# Varying an antibody Fv against a bacterial toxin

The target is the toxin component of a toxin-antitoxin system from Actinomycetota, or possibly one domain of it.

Target sequence: MKIHESARKHGVADEDIVHAIDHALVIDDIGEEPDRWLVLGPDRAANMLEVVVLTTVEGTQLAIHAMRMRPAYEQLLRS

Starting Fv: VH: QVQLVQSGAEVKKPGSSVKVSCKASGYTFGDSALSWVRQAPGQGLEWMGRIELYFGGINYAQKFQGRVTITADKSTSTAYMELSSLRSEDTAVYYCARPLTDDDLSTGLAYWGQGTTVTVSS VL: QSVLTQPPSASGTPGQRVTISCSGSSSDSRRLILNWYQQLPGTAPKLLIYDNYERPRGVPDRFSGSKSGTSASLAISGLQSEDEADYYCAAYDLRLNVTVFGGGIKLTVL

Computed backbone of the complex, before any changes:
Amino acid sequence: MKIHESARKHGVADEDIVHAIDHALVIDDIGEEPDRWLVLGPDRAANMLEVVVLTTVEGTQLAIHAMRMRPAYEQLLRS
Amino acid sequence: QVQLVQSGAEVKKPGSSVKVSCKASGYTFGDSALSWVRQAPGQGLEWMGRIELYFGGINYAQKFQGRVTITADKSTSTAYMELSSLRSEDTAVYYCARPLTDDDLSTGLAYWGQGTTVTVSS
Amino acid sequence: QSVLTQPPSASGTPGQRVTISCSGSSSDSRRLILNWYQQLPGTAPKLLIYDNYERPRGVPDRFSGSKSGTSASLAISGLQSEDEADYYCAAYDLRLNVTVFGGGIKLTVL
């Protein structure tokens, strides 16, 4: 997992971004060209984060967005 | 403060193309998406498409797929919408609009250009 | 593909509460984000509600949004004459990355 500068603009630490991805509760397909994934998962203090991850053509995963999860996305936590 | 300034009104013949510009200021142009929305006289709003500038991505409404092209020039902070094969029903006000925040997931369009009237007549 | 249906018109009297509806037909409502716009005659639309129920700065708290499944509502309490406008719901589809506007509803204040 690589972290792009755009994922840091909301002040989420790199370790918290990685923690949220590794402990994801939701991984949702939100687009293609390139493939994009919405990840909902906790930071190291158990605060829910929203993270967007690109998959490059080489198969490398790149985090491009991370912040405290907005309440509208709670609907994706329900099945 | 965020501003979107569009090109002036246009009168076009059926079968031609129109290219509307939208010059952005007051924010980092490459950090946000930009949508195009039109409104025919007396009608509702129609979303035409969006360009995402940071990592790329262009999405068009199915109705306009194949006739609309959205582009941007980061060096001039200007977006463009080109609509081809114009018909009389393409007569409308065309707006560019930007989301409230400049993150990848923001979808509510808070900042709007002044609109560009395109009239298609024979 | 999403279709949003709004009644063509609604009315109310000053001081009353009015509710404006928006109905969708998407197969996965969890992936829809609803926004609301107010449009006064001859002007660009104004963002009124975003992310289902959030208000932008400057929008009074007498405007509130809600969402249940594919259905959404905009409530206006303490109705005022300047609330007479067209109101549009819009759904953003997280999977398709597209927006669909409802047909709009004309609110008349009597």

The site on the target spans strand residues such as D28, I30, R36, L54, I64 and H65, helical residues including K9, P71, Y73, Q75 and L76, and loop residues such as H4 and R70. Binder residues are marked VH or VL, and numbering runs sequentially along each chain rather than by an antibody scheme.

All structures and binding outcomes here are computed predictions, not measurements. Each candidate is made from the best design so far, initially the starting Fv, and its changes are kept only if it ranks higher.

## VL N to P at position 97

VL N97, in CDR-L3, hydrogen-bonds to the backbone of target I30. Does changing it to P compromise recognition?

Prediction: No, modelled recognition is essentially unaffected.

Proline only grazes target I30 and R36, and the salt bridge from VH D104 to target R36 disappears. Neither lost bond seems essential.

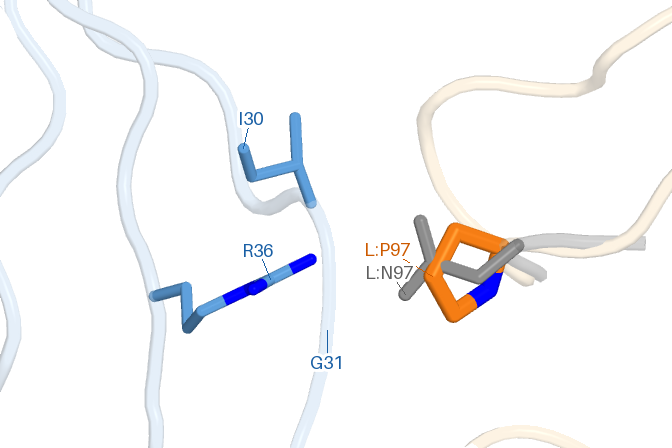
VL N to P at position 97, with the old side chain gray, the new one orange, and target I30, G31 and R36 blue. These views use one predicted model apiece and draw its polar contacts as dashes; a bond that most other predictions lack is treated as absent in the text.

## VH Y to E at position 54 and VL R to G at position 30

VH Y54, in CDR-H2, rests against target H4 and S6, hydrogen-bonding to H4. VL R30, in CDR-L1, lies against target Q75 and hydrogen-bonds to it and to the R78 backbone. Is this a worse binder with E and G in their places?

Prediction: No, it is expected to bind about the same.

Glutamate merely brushes target H4, while glycine keeps the backbone bond to target Q75, which needs no side chain. Rearranged CDR-H3 contacts may offset the losses.

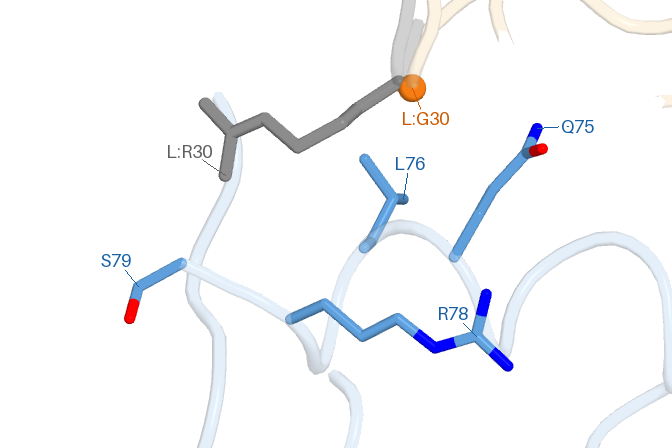
VL R to G at position 30, with target Q75, L76, R78 and S79.

## VL L to T at position 94

VL L94, in CDR-L3, nestles against target I30 and Y73. What does T here mean for target engagement?

Prediction: Probably weaker engagement.

Threonine hardly reaches target I30 and leaves Y73. It is likely too small and polar for this hydrophobic patch.

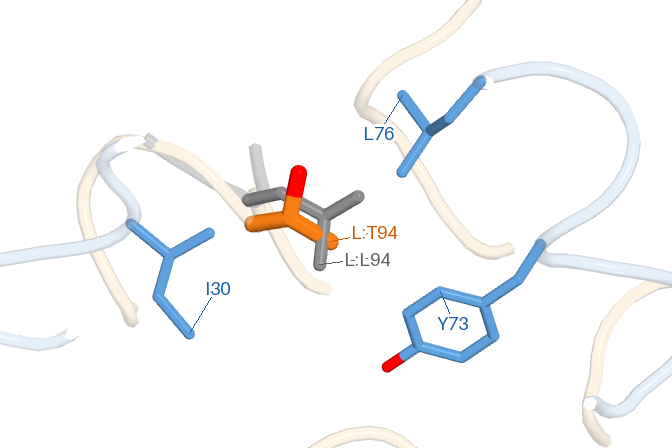
VL L to T at position 94, with target I30, Y73 and L76.

## VL D to P at position 51

VL D51, in CDR-L2, lightly touches target R70 and A72. Does the P variant retain less affinity than the best design so far?

Prediction: Yes, it is computed to retain less.

Proline settles against target A72, but VL Y53 loses its packing with target P71. The rigid ring may distort the loop, and it removes a negative charge near target R70.

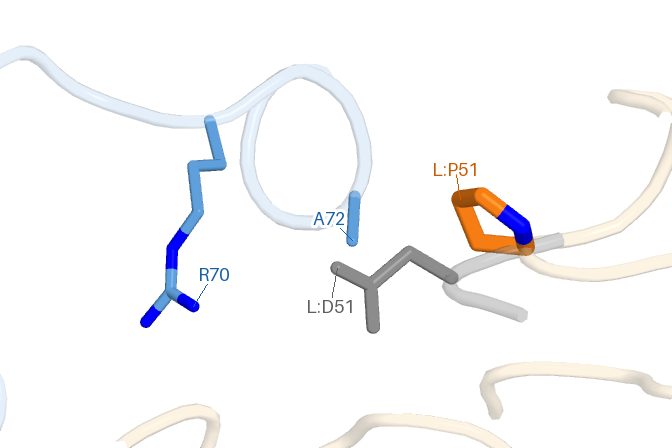
VL D to P at position 51, with target R70 and A72.

## VH F to E at position 55

VH F55, in CDR-H2, presses against target H4, L54 and I64. Suppose E were present. Would the Fv become a poorer binder?

Prediction: Yes, a poorer one in the model.

Glutamate makes only glancing contacts, and neighbouring VH Y54 loses its hold on target H4. A charged group is probably a poor substitute for an aromatic ring on this largely nonpolar surface.

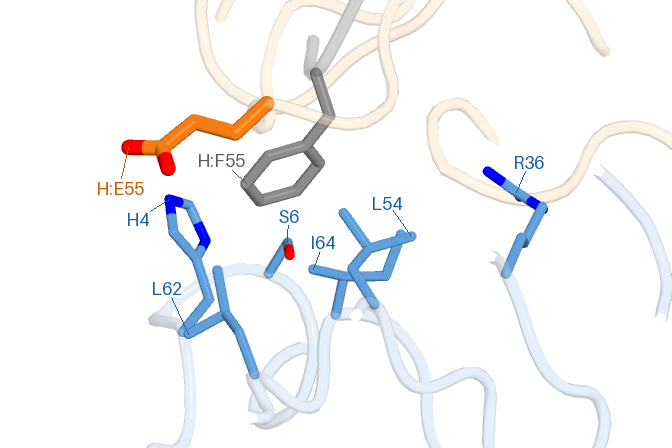
VH F to E at position 55, with target residues including H4, L54 and I64.

## VH D to K at position 102 and VL Y to Q at position 53

VH D102, in CDR-H3, forms a salt bridge and a backbone hydrogen bond with target K9. VL Y53, in CDR-L2, leans on target P71. Do K and Q in their places compromise recognition?

Prediction: No, computed recognition stays about level.

Lysine puts a like charge beside target K9, glutamine scarcely meets target P71, and other CDR-H3 salt bridges vanish. The contacts do not explain this tolerance.

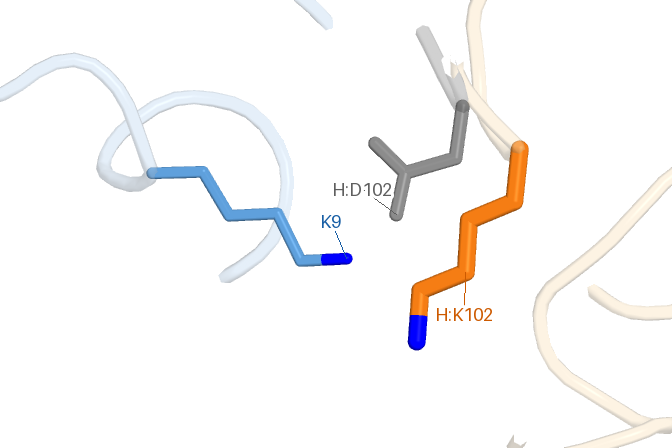
VH D to K at position 102, with target K9.

## VL S to T at position 29

VL S29, in CDR-L1, only skims target Q75. Is the Fv a worse binder with T here?

Prediction: No, modelled binding is about the same.

Threonine skims the same residue. Although some CDR-H3 contacts shift, this peripheral position appears to have room for an extra methyl group.

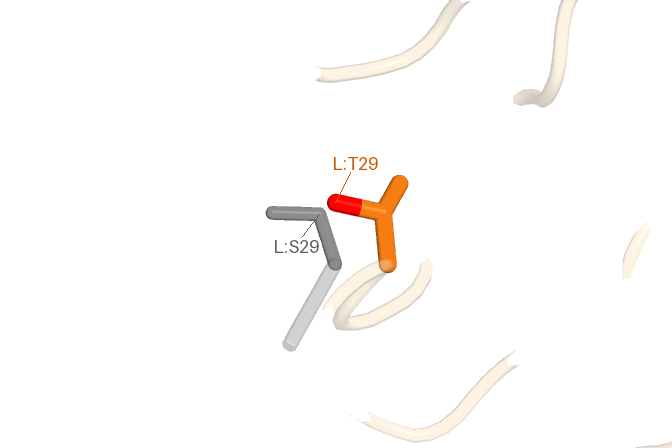
VL S to T at position 29, with no target residue close enough to draw.

## VL R to N at position 31 and VL E to Y at position 54

VL R31, in CDR-L1, lies against target D28 and forms a salt bridge with it. VL E54, in CDR-L2, just reaches target P71. Does the candidate with N and Y retain less affinity?

Prediction: Yes, its predicted affinity is far lower.

Asparagine leaves target D28 and only brushes Q75 and L76, while tyrosine packs against target P71. The lost salt bridge is a plausible cause, but neither change is tested alone.

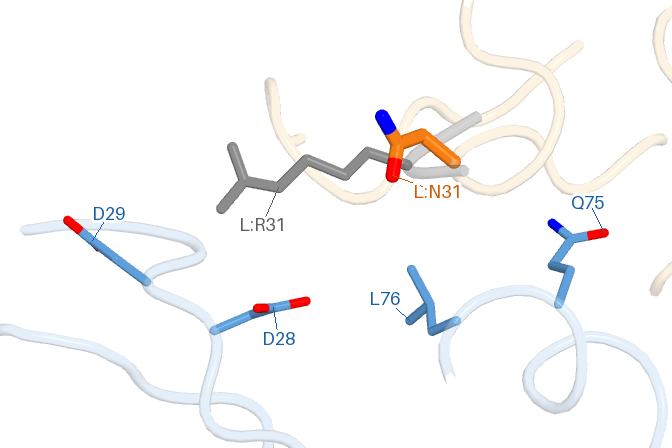
VL R to N at position 31, with target D28, D29, Q75 and L76.

## VL L to T at position 32

VL L32, in CDR-L1, hydrogen-bonds through its backbone to target Q75. Does the T variant hold less affinity than the best design so far?

Prediction: No, it is expected to hold about the same.

Threonine preserves the bond, presumably because the main chain does the work here.

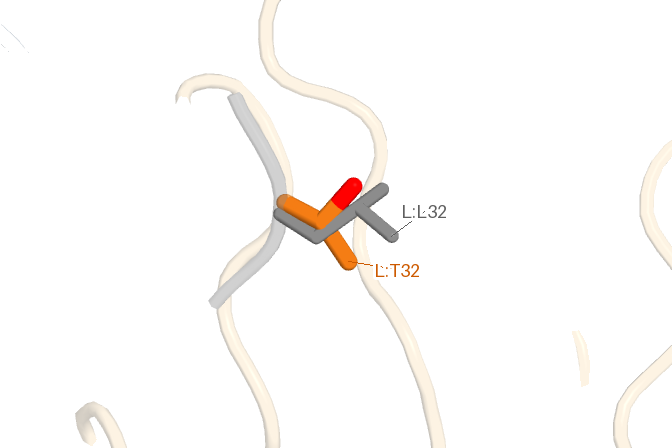
VL L to T at position 32, with no target residue near enough to show.

## VL Y to F at position 53

The ring of VL Y53 sits against target P71. Suppose F replaced it. Would the Fv become a poorer binder?

Prediction: No, it is modelled as a better one, and the change is carried forward.

Phenylalanine keeps the same packing without the hydroxyl. Aromatic rings generally pair well with proline, but both residues offer one, so the contacts leave the gain unexplained.

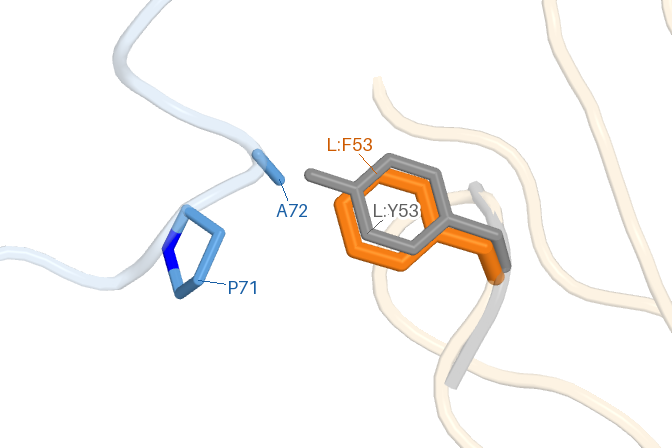
VL Y to F at position 53, with target P71 and A72.

## VH Y to W at position 54 and VL L to Y at position 94

VH Y54 contacts target H4 and S6, and VL L94 contacts target I30 and Y73. Do the larger W and Y compromise recognition?

Prediction: Yes, predicted recognition is severely compromised.

Tryptophan moves onto target I64, and VH F55 loses its packing with target H4. The new tyrosine hydrogen-bonds to target D28 and touches I30, L38, Y73 and L76. Despite these added contacts, bulk at either position may strain the fit.

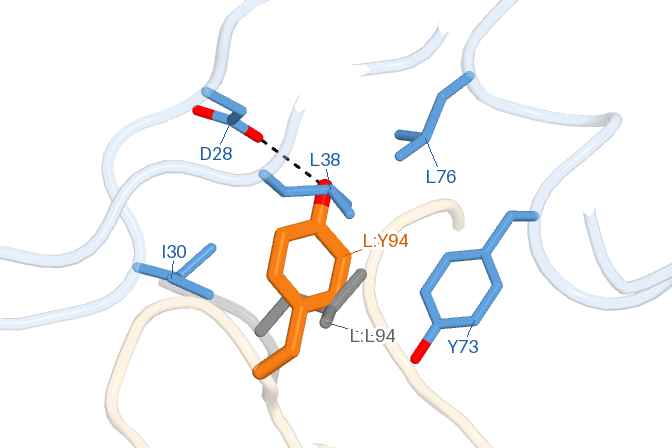
VL L to Y at position 94, with target D28, I30, L38, Y73 and L76.

## VL D to P at position 51, alongside VL F53

In the best design so far, VL D51 forms a salt bridge with target R70. Is the Fv a worse binder with P here?

Prediction: Yes, it is computed to bind far worse.

Proline again meets target A72, but the bridge is gone, as is a hydrogen bond from VL N52 to target Q75. Having these polar bonds to lose may explain why the penalty is larger this time.

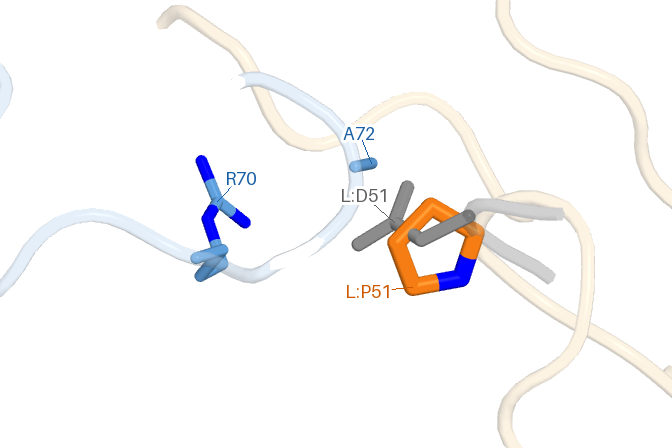
VL D to P at position 51, with target R70 and A72.

## VH D to P at position 104

VH D104, in CDR-H3, makes a salt bridge with target R36. What consequence does P here have for target engagement?

Prediction: Probably stronger engagement, so this change joins VL F53 in the best design so far.

Proline rests on target H65. VH D103 gains a salt bridge to target K9, and VH L105 gains packing with target I30 and L38. Proline may hold the loop in a shape that seats its neighbours better.

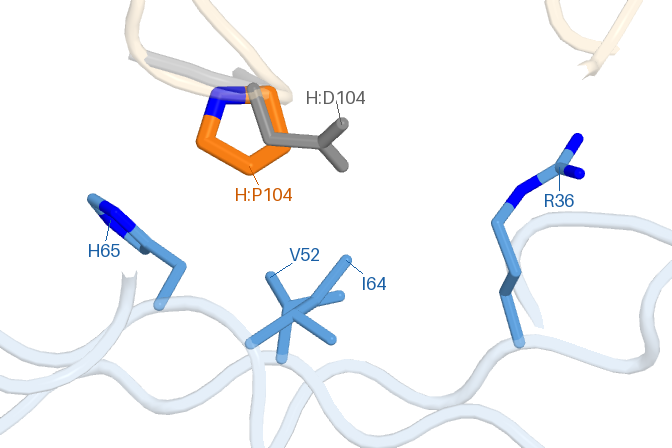
VH D to P at position 104, with target R36, V52, I64 and H65.

## VH L to M at position 34

VH L34, in CDR-H1, has no consistent contact with the target. Does the M variant retain less affinity?

Prediction: No, computed affinity is about the same.

Methionine also stays off the interface, where a conservative hydrophobic swap likely matters little.

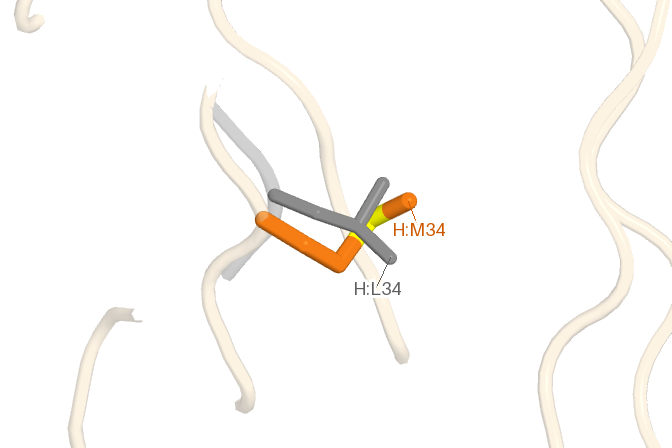
VH L to M at position 34, with no target residue within drawing range.

## VL F to S at position 53

VL F53 now covers target P71 and A72. Suppose S stood here. Would the Fv become a poorer binder?

Prediction: No, it is expected to be about as good as before.

Serine makes no lasting target contact, while VH D103 gains packing with target H10. The ring thus appears dispensable in this background, though VL F53 stays.

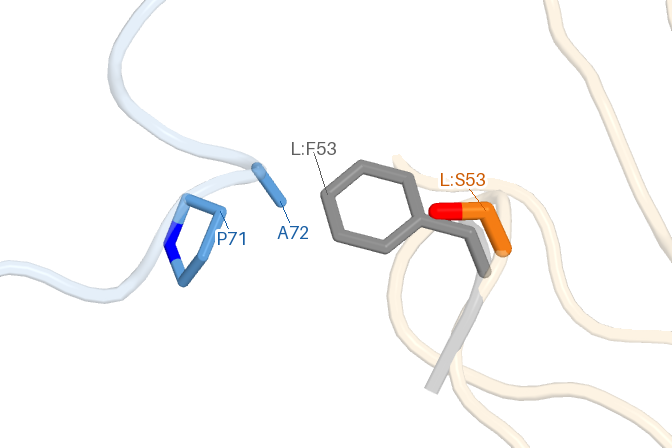
VL F to S at position 53, with target P71 and A72.

## VH D to I at position 102 and VL R to F at position 30

VH D102 pairs with target K9, and VL R30 engages target Q75 and the R78 backbone. Do I and F in their places compromise recognition?

Prediction: Yes, modelled recognition is greatly compromised.

The Fv cannot be placed reliably on the target, so its new contacts are unknown. Each position tolerates another substitution in earlier candidates, so lost charge alone is a doubtful explanation. The hydrophobic replacements, or changing both sites at once, may be responsible.

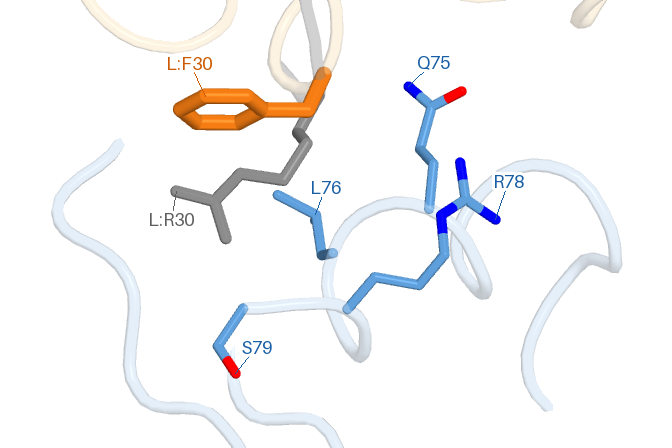
VL R to F at position 30, laid onto the earlier design's pose, with target Q75, L76, R78 and S79.

## VH D to K at position 31 and VL N to P at position 97

VH D31, in CDR-H1, makes no stable target contact, and VL N97 now only grazes target I30 and R36. Is the Fv a worse binder with K and P in their places?

Prediction: No, it is predicted to bind better, and both changes are kept.

Lysine finds no steady partner, and proline just brushes target I30. Elsewhere, the VH G56 backbone gains a hydrogen bond to target R36, and VL R31 settles against target L76. The benefit may be indirect. The proline alone is neutral in the starting Fv, but neither change is isolated in this background.

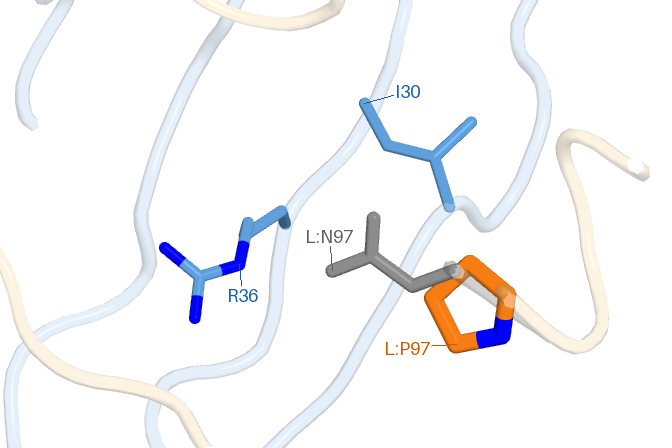
VL N to P at position 97, with target I30 and R36.

## The best design overall

The top candidate carries VH D to K at position 31, VH D to P at position 104, VL Y to F at position 53 and VL N to P at position 97. It ranks far above the start, and its interface is predicted with confidence.

Final Fv: VH: QVQLVQSGAEVKKPGSSVKVSCKASGYTFGKSALSWVRQAPGQGLEWMGRIELYFGGINYAQKFQGRVTITADKSTSTAYMELSSLRSEDTAVYYCARPLTDDPLSTGLAYWGQGTTVTVSS VL: QSVLTQPPSASGTPGQRVTISCSGSSSDSRRLILNWYQQLPGTAPKLLIYDNFERPRGVPDRFSGSKSGTSASLAISGLQSEDEADYYCAAYDLRLPVTVFGGGIKLTVL

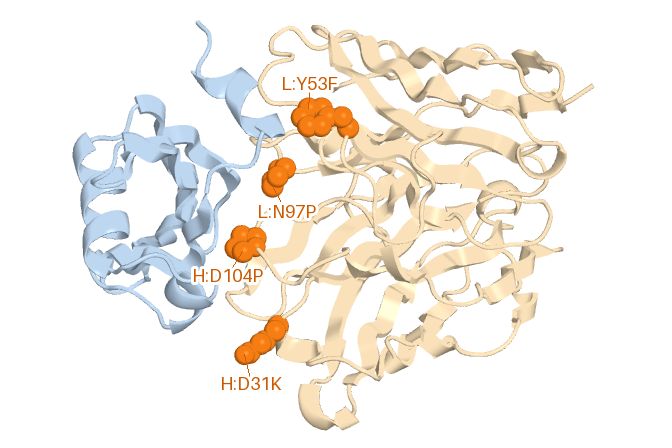
The whole final complex, with the target pale blue, the binder pale orange and side chains that differ from the start as orange spheres.

## What this target wants from a binder

The predictions favor well-fitted hydrophobic side chains: an aromatic ring at VH 55 against target H4, L54 and I64, and leucine at VL 94 near target I30, Y73 and L76. In CDR-H3, they favor proline at VH 104 on target H65, with VH L105 reaching target I30, L38 and Y73.

Around this core, the favored design matches charges. VL R31 and VL R95 pair with target D28, VL D51 with target R70, and VH D102 and VH D103 with target K9, although the charge at VH 102 appears negotiable. Target Q75 takes backbone bonds from VL 30 and VL 32. Phenylalanine is preferred to tyrosine at VL 53, though serine is tolerated, and VH K31 and VL P97 are favored as a pair.

The predictions argue against glutamate at VH 55, threonine at VL 94 and proline at VL 51. They also disfavor VL N31 combined with VL Y54, VH W54 with VL Y94, and VH I102 with VL F30, without showing which member of each pair is responsible.